The starting design is an antibody Fv whose heavy chain (HC) and light chain (LC) sit against a SAM-dependent methyltransferase from Betaproteobacteria. Residues are numbered sequentially along each chain.

Target: MITTTIAELQSALRLLANDIAVSVPWDALHKWAGSNPLAVEHYAQLQGLWNEVWWEANRATPAPAVYLYHGSAKLTLVRESTLDDPPAVALQDLACISVPQ

Starting design: VH: EVQLQESGPSLVKPSQTLSLTCSVTGDSVTSGLWSWIRKFPGNKLEYMGYIIFDGDELYHPSLKSRISITRDTSKNQYYLQLNSVTTEDTATYYCARGIPGYWGQGTSVTVSS VL: DIVLTQSPATLSVTPGDSVSLSCRASQSVLSHLHWYQQKSHESPRLLIKYASKLMSGIPSRFSGSGSGTDFTLSINSVETEDFGMYFCQQSLGFIATFGGGTKLEIK

Co-folded model of the target and the binder:
Amino acid sequence: MITTTIAELQSALRLLANDIAVSVPWDALHKWAGSNPLAVEHYAQLQGLWNEVWWEANRATPAPAVYLYHGSAKLTLVRESTLDDPPAVALQDLACISVPQ
Amino acid sequence: EVQLQESGPSLVKPSQTLSLTCSVTGDSVTSGLWSWIRKFPGNKLEYMGYIIFDGDELYHPSLKSRISITRDTSKNQYYLQLNSVTTEDTATYYCARGIPGYWGQGTSVTVSS
Amino acid sequence: DIVLTQSPATLSVTPGDSVSLSCRASQSVLSHLHWYQQKSHESPRLLIKYASKLMSGIPSRFSGSGSGTDFTLSINSVETEDFGMYFCQQSLGFIATFGGGTKLEIK
């Protein structure tokens, strides 16, 4: 059975593929993950979903980096960081290491 | 270039609310991440929380029950409100942007009867 | 919370000496570690972002290294203007945390 929460997440990532930013409520993320907080494997799965969504429309190029902004209500994903001004954390950094926060 | 300037009272009584204003020029408070940081006597820095470009916020867990960070986009200002202060809230308060790479000059706040 | 432990607490040197300041994280912060200088009566100044990226306008005698849990700020040939407090800060966690600082003072 495919849950509606994964389809909602894919839809948000499709909006991100066509726009600079998208926000996903934590409630939706925790429902998708089945846990709170998100773990390394959930960030890895999110990176994988982003790669797939990007590939659907942009097969000639690798998926651009996605940066995360944390808030109390939602997670905001941004395709381009204004690089002079993080504290945005790259999704690929959270997804590919054995020691995330 | 982005500039930040704190303003507000220098003396607040215990149990009252500390309210500070950060006035921003050179960029919009709807662009990026805007934070409040304080430095206690003894040089300890604490990241209190932030508000981001879409208006969402995140607070230090130890302050969550009594802190609020808000903004007024028409004035290009953002605000700190810290309720129920004690003498342990005596510090220099900074507004800041980003990592942060941009800091205000700081405002000294004393909590005393 | 990610705890950052800076050592030494105080470092007394003569201008011209080369020094290293240590910052150790309680868990990996990857390269999300930043260094600040704060002189008396001034706001903190960002020297190095992301462990090793020197900020524009900062003298090349400053450099940073490390990843994961162990980080170093190096000052090659300390100048009199370099005396003051140095802080490390991580940005991998939800809320940033700062180290306790190292005071660089004249011997």

CDR-H2 lies along target Y69 to V78, a stretch that includes the G71–A73 loop, and HC L33 rests on target P87. The LC meets target H70, V89, D93 and I97. All structures here are computed, as is every verdict on whether binding rises, falls or holds. Each mutant is built from and compared with the template, the best design so far.

## Mutant 1

Problem: HC L33 rests on target P87, and LC L92 on target V89. What does HC L33F/LC L92Y do?

Solution: The predicted effect is strongly negative, and no reliable binding pose emerges. Either aromatic ring may be too bulky for a site that holds leucine.

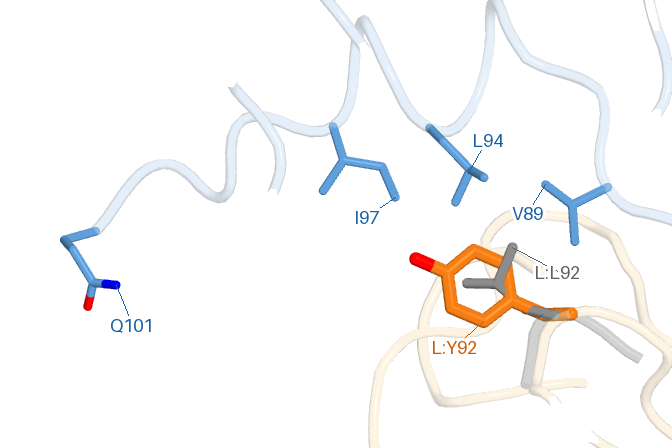
LC L92Y near target V89, L94, I97 and Q101, with the old side chain gray, the new one orange and target residues blue. Only one of the repeated predictions is pictured each time, with dashes for its possible hydrogen bonds; the description keeps to bonds found in a majority of the models.

## Mutant 2

Problem: HC D56 lies against target G71 and K74 and hydrogen-bonds to S72 and the A73 and K74 backbone. LC F94 touches target H70. How does HC D56I/LC F94L fare?

Solution: It is a much poorer predicted binder, with no dependable placement. Isoleucine cannot accept aspartate's hydrogen bonds, though losing the LC ring may also matter.

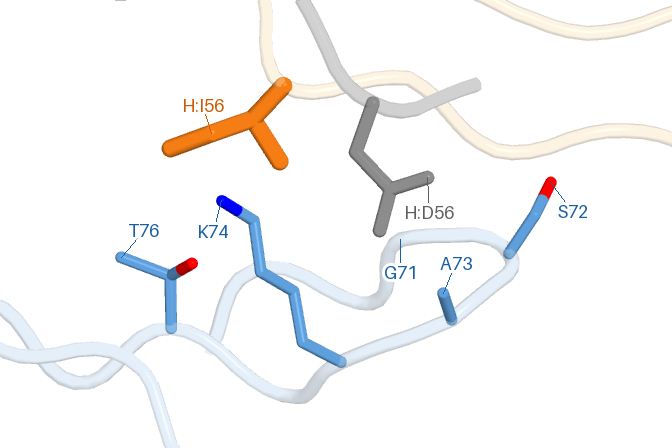
HC D56I beside target G71–K74 and T76.

## Mutant 3

Problem: HC I52 contacts target Y69, while LC H32 touches target V89 and hydrogen-bonds to D93. What follows from HC I52L/LC H32N?

Solution: This is a better predicted binder and becomes the template. HC L52 keeps target Y69, and LC N32 keeps the D93 bond but leaves V89. HC L33 now reaches target Y69, and LC F94 reaches L68 and V89, although HC D54 loses its bond to T76. Similar chemistry in new shapes may let neighbors settle closer.

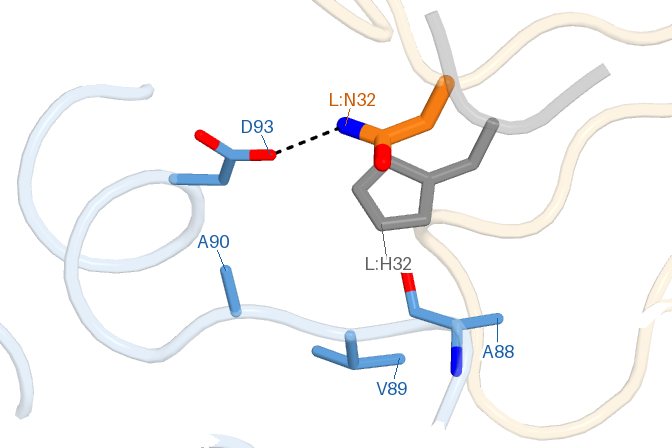
LC H32N near target A88, V89, A90 and D93.

## Mutant 4

Problem: HC D56 now adds a salt bridge with target K74 to its loop bonds, and LC S91 grazes target V89. What is expected of HC D56I/LC S91L?

Solution: Predicted binding falls sharply, and the pose is uncertain. Two mutants with different partners now share HC D56I, casting suspicion on the lost carboxylate.

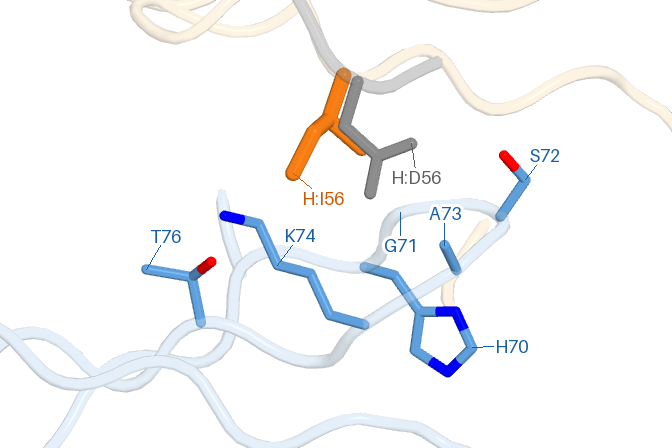
HC D56I beside target H70–K74 and T76.

## Mutant 5

Problem: HC L58 leans on target H70, and LC L30 on target D93 and I97. How does HC L58H/LC L30G compare?

Solution: The mutant is a far poorer predicted binder that finds no convincing pose. Histidine is more polar than leucine and glycine has no side chain, so both sites may lose nonpolar packing.

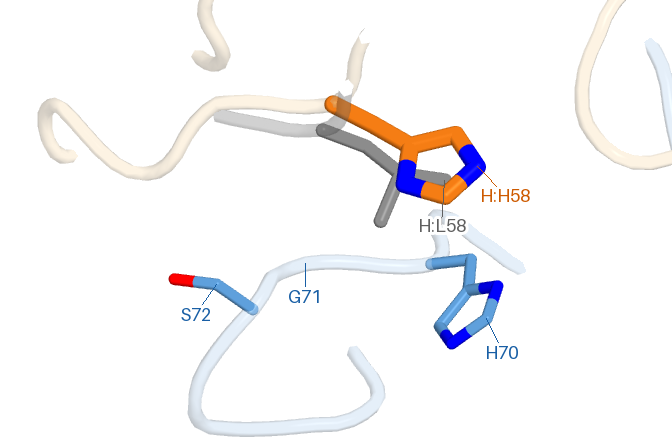
HC L58H near target H70, G71 and S72.

## Mutant 6

Problem: HC E57 hydrogen-bonds to target S72, partly backbone to backbone, and LC G93 only brushes target V89. What does HC E57D/LC G93Q bring?

Solution: The predicted effect is strongly positive, making this the template. HC D57 keeps the S72 bonds, while LC Q93 bonds to the target P100 backbone. LC Q27 gains a bond to the target S98 backbone, and LC L92 trades I97 for V99 and a bond to Q101. Engaging this tail, S98–Q101, plausibly explains the gain, though neither substitution is tested alone.

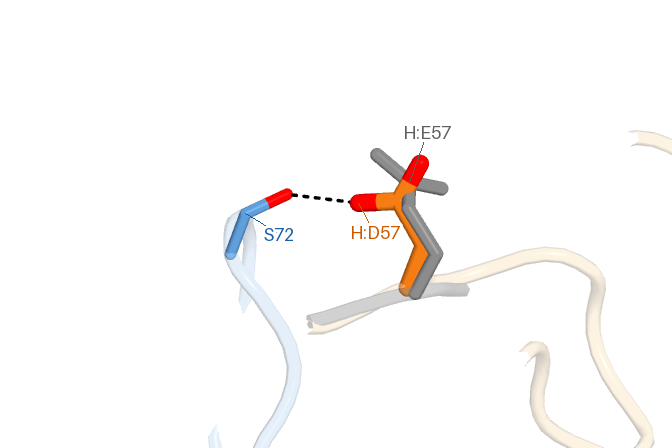
HC E57D beside target S72.

## Mutant 7

Problem: HC D56 bonds to target S72–K74, and HC L58 touches target H70. What happens with HC D56H/HC L58I?

Solution: A much poorer predicted binder results, without a trustworthy pose. Histidine can form hydrogen bonds but lacks the negative charge that suits target K74. Isoleucine's earlier branch point may also fit badly.

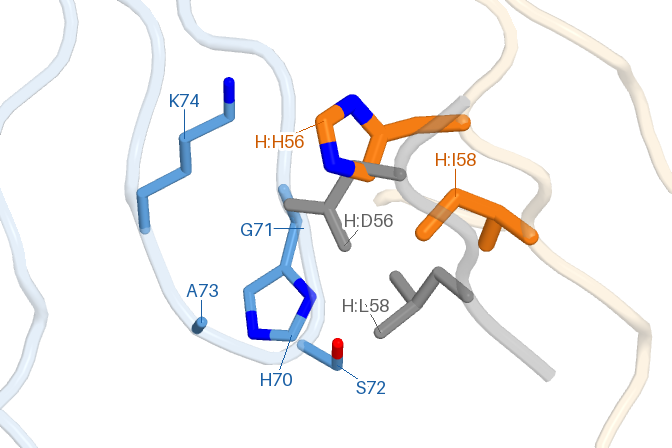
HC D56H/HC L58I beside target H70–K74.

## Mutant 8

Problem: The HC G101 backbone bonds to target D85, and LC Q93 to the target P100 backbone. How does HC G101N/LC Q93V do?

Solution: The predicted effect is large and negative. Neither new residue holds a lasting contact, and LC Q27 releases target S98, although LC K49 gains a salt bridge with D85. Valine has no amide to bond with, which may loosen the tail.

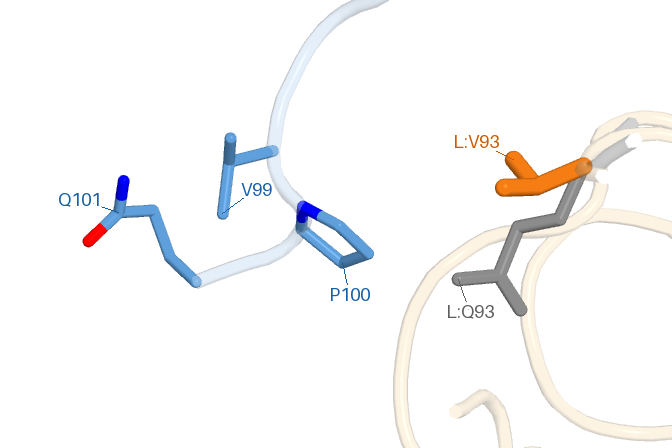
LC Q93V near target V99, P100 and Q101.

## Mutant 9

Problem: HC D57 bonds to target S72, and LC L30 covers target D93 and I97. What comes of HC D57T/LC L30K?

Solution: It is a poorer predicted binder. HC T57 still holds target S72 through its backbone. LC K30 keeps target D93 but shifts from I97 to C96, and LC Q27 and L92 lose the tail. Leucine against I97 may help position that segment.

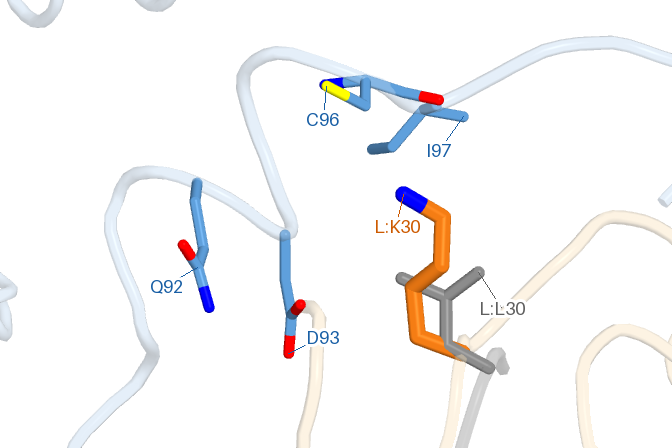
LC L30K near target Q92, D93, C96 and I97.

## Mutant 10

Problem: HC L33 touches target Y69 and P87. LC F94 nestles among target L68, H70, V89, L94 and Q101. What is the effect of HC L33V/LC F94E?

Solution: It is strongly negative in the prediction. HC V33 keeps both partners, but LC E94 retains only target H70, and the tail contacts of LC Q27 and L92 vanish. A carboxylate probably suits this largely nonpolar pocket badly.

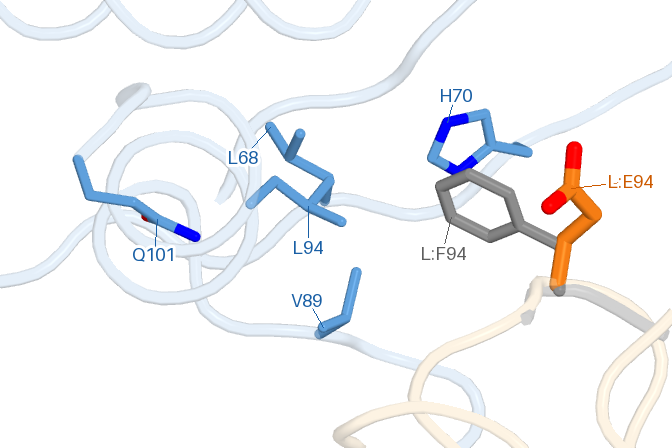
LC F94E among target L68, H70, V89, L94 and Q101.

## Mutant 11

Problem: HC Y50 lies against target H70 and bonds to its backbone, while LC Y50 skims target P86 and A88. How does HC Y50N/LC Y50W turn out?

Solution: This is a far poorer predicted binder whose placement is unresolved. Asparagine may be too short to reach the H70 backbone, or tryptophan may crowd the P86 loop.

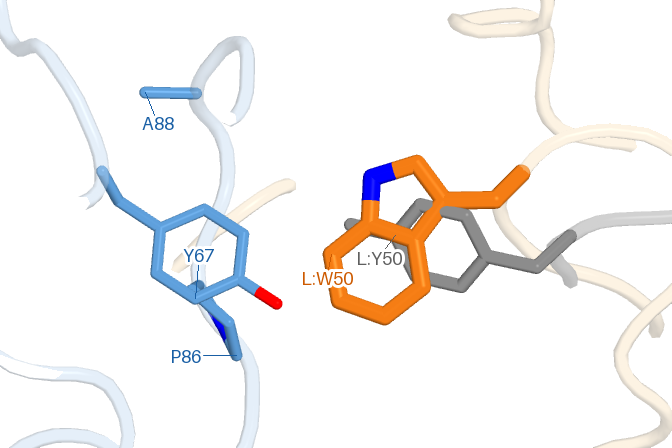
LC Y50W near target Y67, P86 and A88.

## Mutant 12

Problem: HC D57 bonds to target S72, and the HC G101 backbone to target D85. What does HC D57E/HC G101K do?

Solution: Predicted binding is essentially unchanged, and the template stays. HC E57 keeps the S72 bonds, while HC K101 has no persistent partner. Unless the effects cancel, either acid serves at HC 57 and the D85 bond is dispensable. That points toward LC position 93 in mutants 6 and 8.

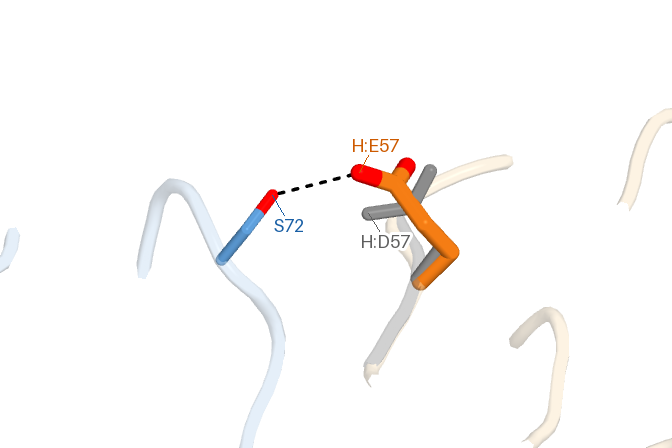
HC D57E beside target S72.

## Mutant 13

Problem: HC I99 rests on target P86 and bonds through its backbone to D85. LC V29 has no regular target contact. How does HC I99R/LC V29I fare?

Solution: The predicted effect is positive, and this becomes the template. HC R99 keeps target P86 without the D85 bond, and LC I29 stays clear of the target. LC H34 and L46 now meet target P86, and LC Y50 meets P87, which HC L33 leaves. Closer packing around the prolines may be the benefit, and arginine could suit the nearby acids, though it forms no salt bridge.

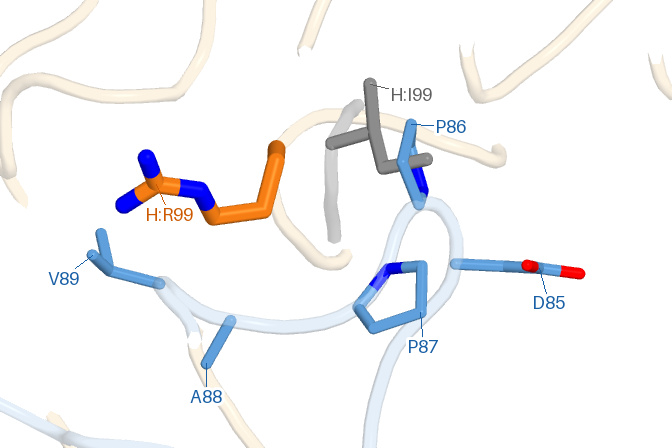
HC I99R near target D85–V89.

## Mutant 14

Problem: HC R97 bonds to the target L83 backbone and forms a salt bridge with D84. LC Q27 bonds to the target S98 backbone. What follows from HC R97P/LC Q27N?

Solution: The mutant is a poorer predicted binder. LC N27 preserves its bond, but HC P97 loses hold of the target, and the new LC contacts with target P86 and P87 disappear. The arginine probably helps anchor this acidic loop.

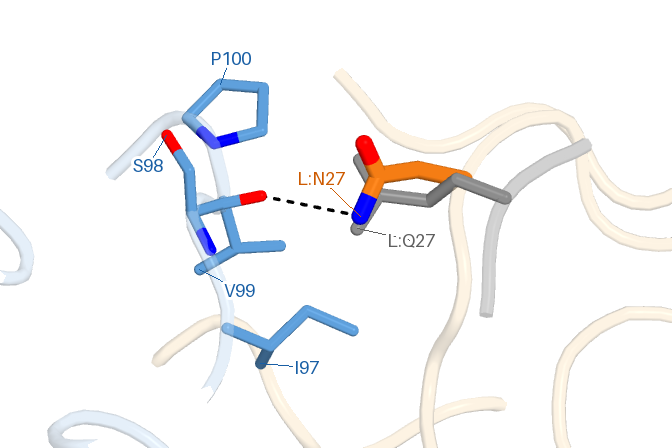
LC Q27N near target I97–P100.

## Mutant 15

Problem: HC R99 contacts target P86, and LC L30 contacts target D93 and I97. What is expected of HC R99V/LC L30R?

Solution: The predicted effect is heavily negative. HC V99 still touches target P86, and LC R30 gains a salt bridge with D93. Yet, like lysine before it, R30 trades target I97 for C96 while LC Q27 and L92 lose the tail. The charge pair apparently cannot compensate.

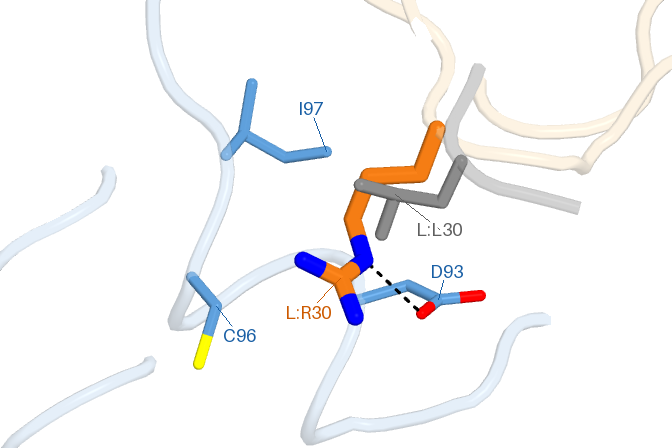
LC L30R near target D93, C96 and I97.

## Mutant 16

Problem: HC D56 bonds to target S72–K74, and HC G98 lightly touches target D84. How does HC D56V/HC G98V compare?

Solution: It is a much poorer predicted binder. HC V56 sits against target G71 and K74 with no polar bonds, and HC V98 grazes Y69 and P86. HC R99 gains a salt bridge with target D85, but HC F53 loses Y69. The missing carboxylate is again the likeliest cause.

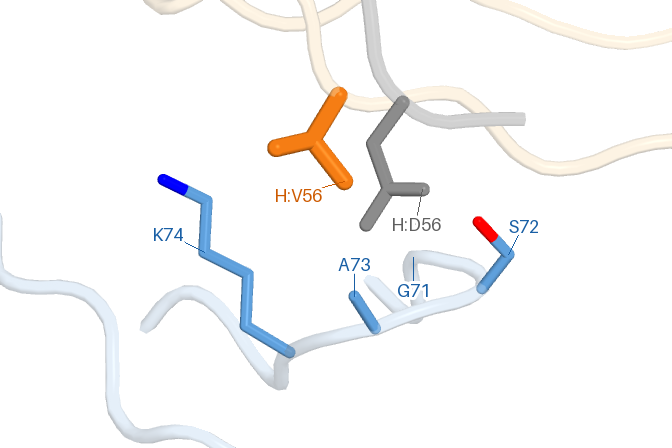
HC D56V beside target G71–K74.

## Mutant 17

Problem: HC L52 lies on target Y69, and LC H34 on target P86. What does HC L52F/LC H34Y bring?

Solution: Predicted binding drops steeply. HC F52 adds target T76 and LC Y34 adds P87, while HC F53 loses Y69. The contacts do not readily explain so large a drop, though crowding is possible.

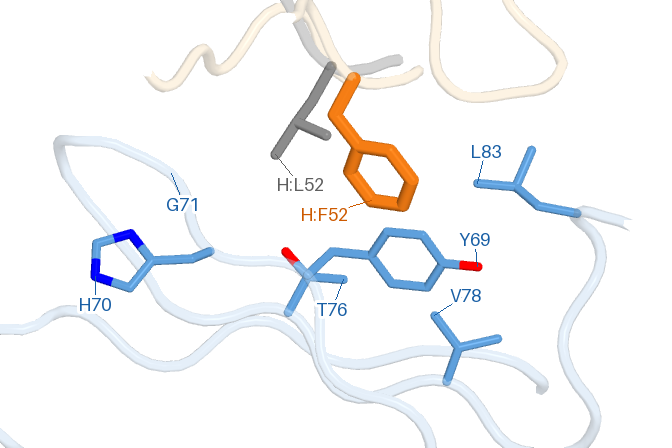
HC L52F near target Y69, H70, G71, T76, V78 and L83.

## Mutant 18

Problem: HC D57 bonds to target S72. LC L92 touches target L94 and V99, and its backbone bonds to Q101. What happens with HC D57G/LC L92D?

Solution: The predicted effect is strongly negative, with no well-defined pose. Aspartate would put a charge against nonpolar side chains, and glycine may make CDR-H2 too flexible.

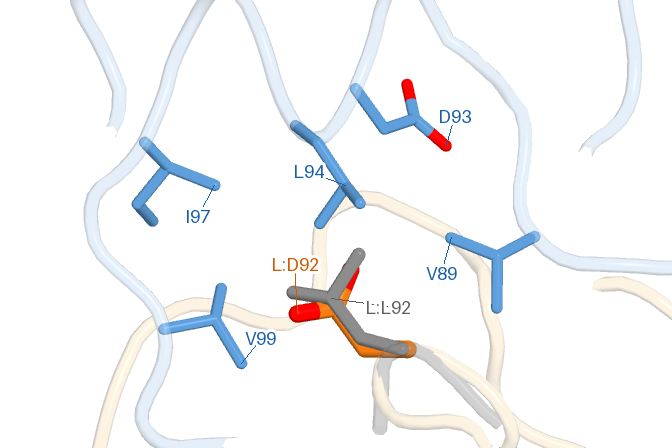
LC L92D laid onto the template's pose, near target V89, D93, L94, I97 and V99.

## The final design

The best design is mutant 13, which carries HC I52L/E57D/I99R and LC V29I/H32N/G93Q. It is a far better predicted binder than the start, with a confidently modelled interface.

Final design: VH: EVQLQESGPSLVKPSQTLSLTCSVTGDSVTSGLWSWIRKFPGNKLEYMGYILFDGDDLYHPSLKSRISITRDTSKNQYYLQLNSVTTEDTATYYCARGRPGYWGQGTSVTVSS VL: DIVLTQSPATLSVTPGDSVSLSCRASQSILSNLHWYQQKSHESPRLLIKYASKLMSGIPSRFSGSGSGTDFTLSINSVETEDFGMYFCQQSLQFIATFGGGTKLEIK

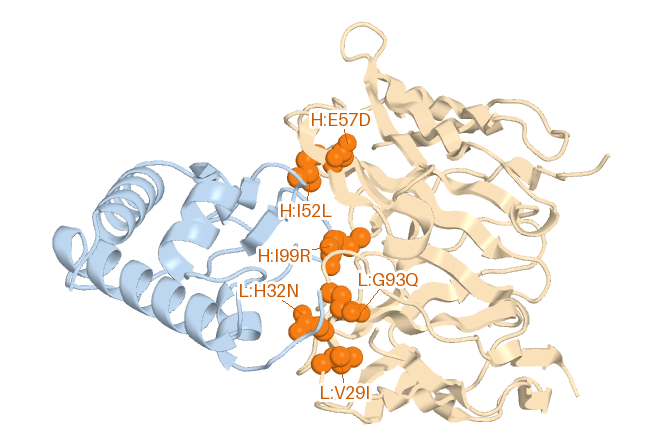
The final complex, with the target pale blue, the binder pale orange and side chains that differ from the start as orange spheres.

## What this target wants

Because substitutions come in pairs, preferences at single positions are inferences. At the target's G71–K74 stretch, the predictions favor aspartate at HC 56, supported by HC D54 and either acid at HC 57. Target Y69 and H70 suit leucines at HC 33, 52 and 58, with HC Y50 and F53 alongside. The acidic L83–P87 loop suits arginines at HC 97 and 99, with LC H34, L46 and Y50 around its prolines.

Elsewhere on the LC, the predictions favor phenylalanine at 94 in the nonpolar pocket, leucines at 30 and 92, and asparagine at 32 facing target D93. Glutamines at LC 27 and 93 bond to the backbone of the target's tail.

The predictions argue against replacing HC D56, placing charges at LC 30, 92 or 94, and introducing larger rings at HC 33 or 52 or LC 34, 50 or 92. Added contacts do not rescue mutants that give up the loop bonds or the tail.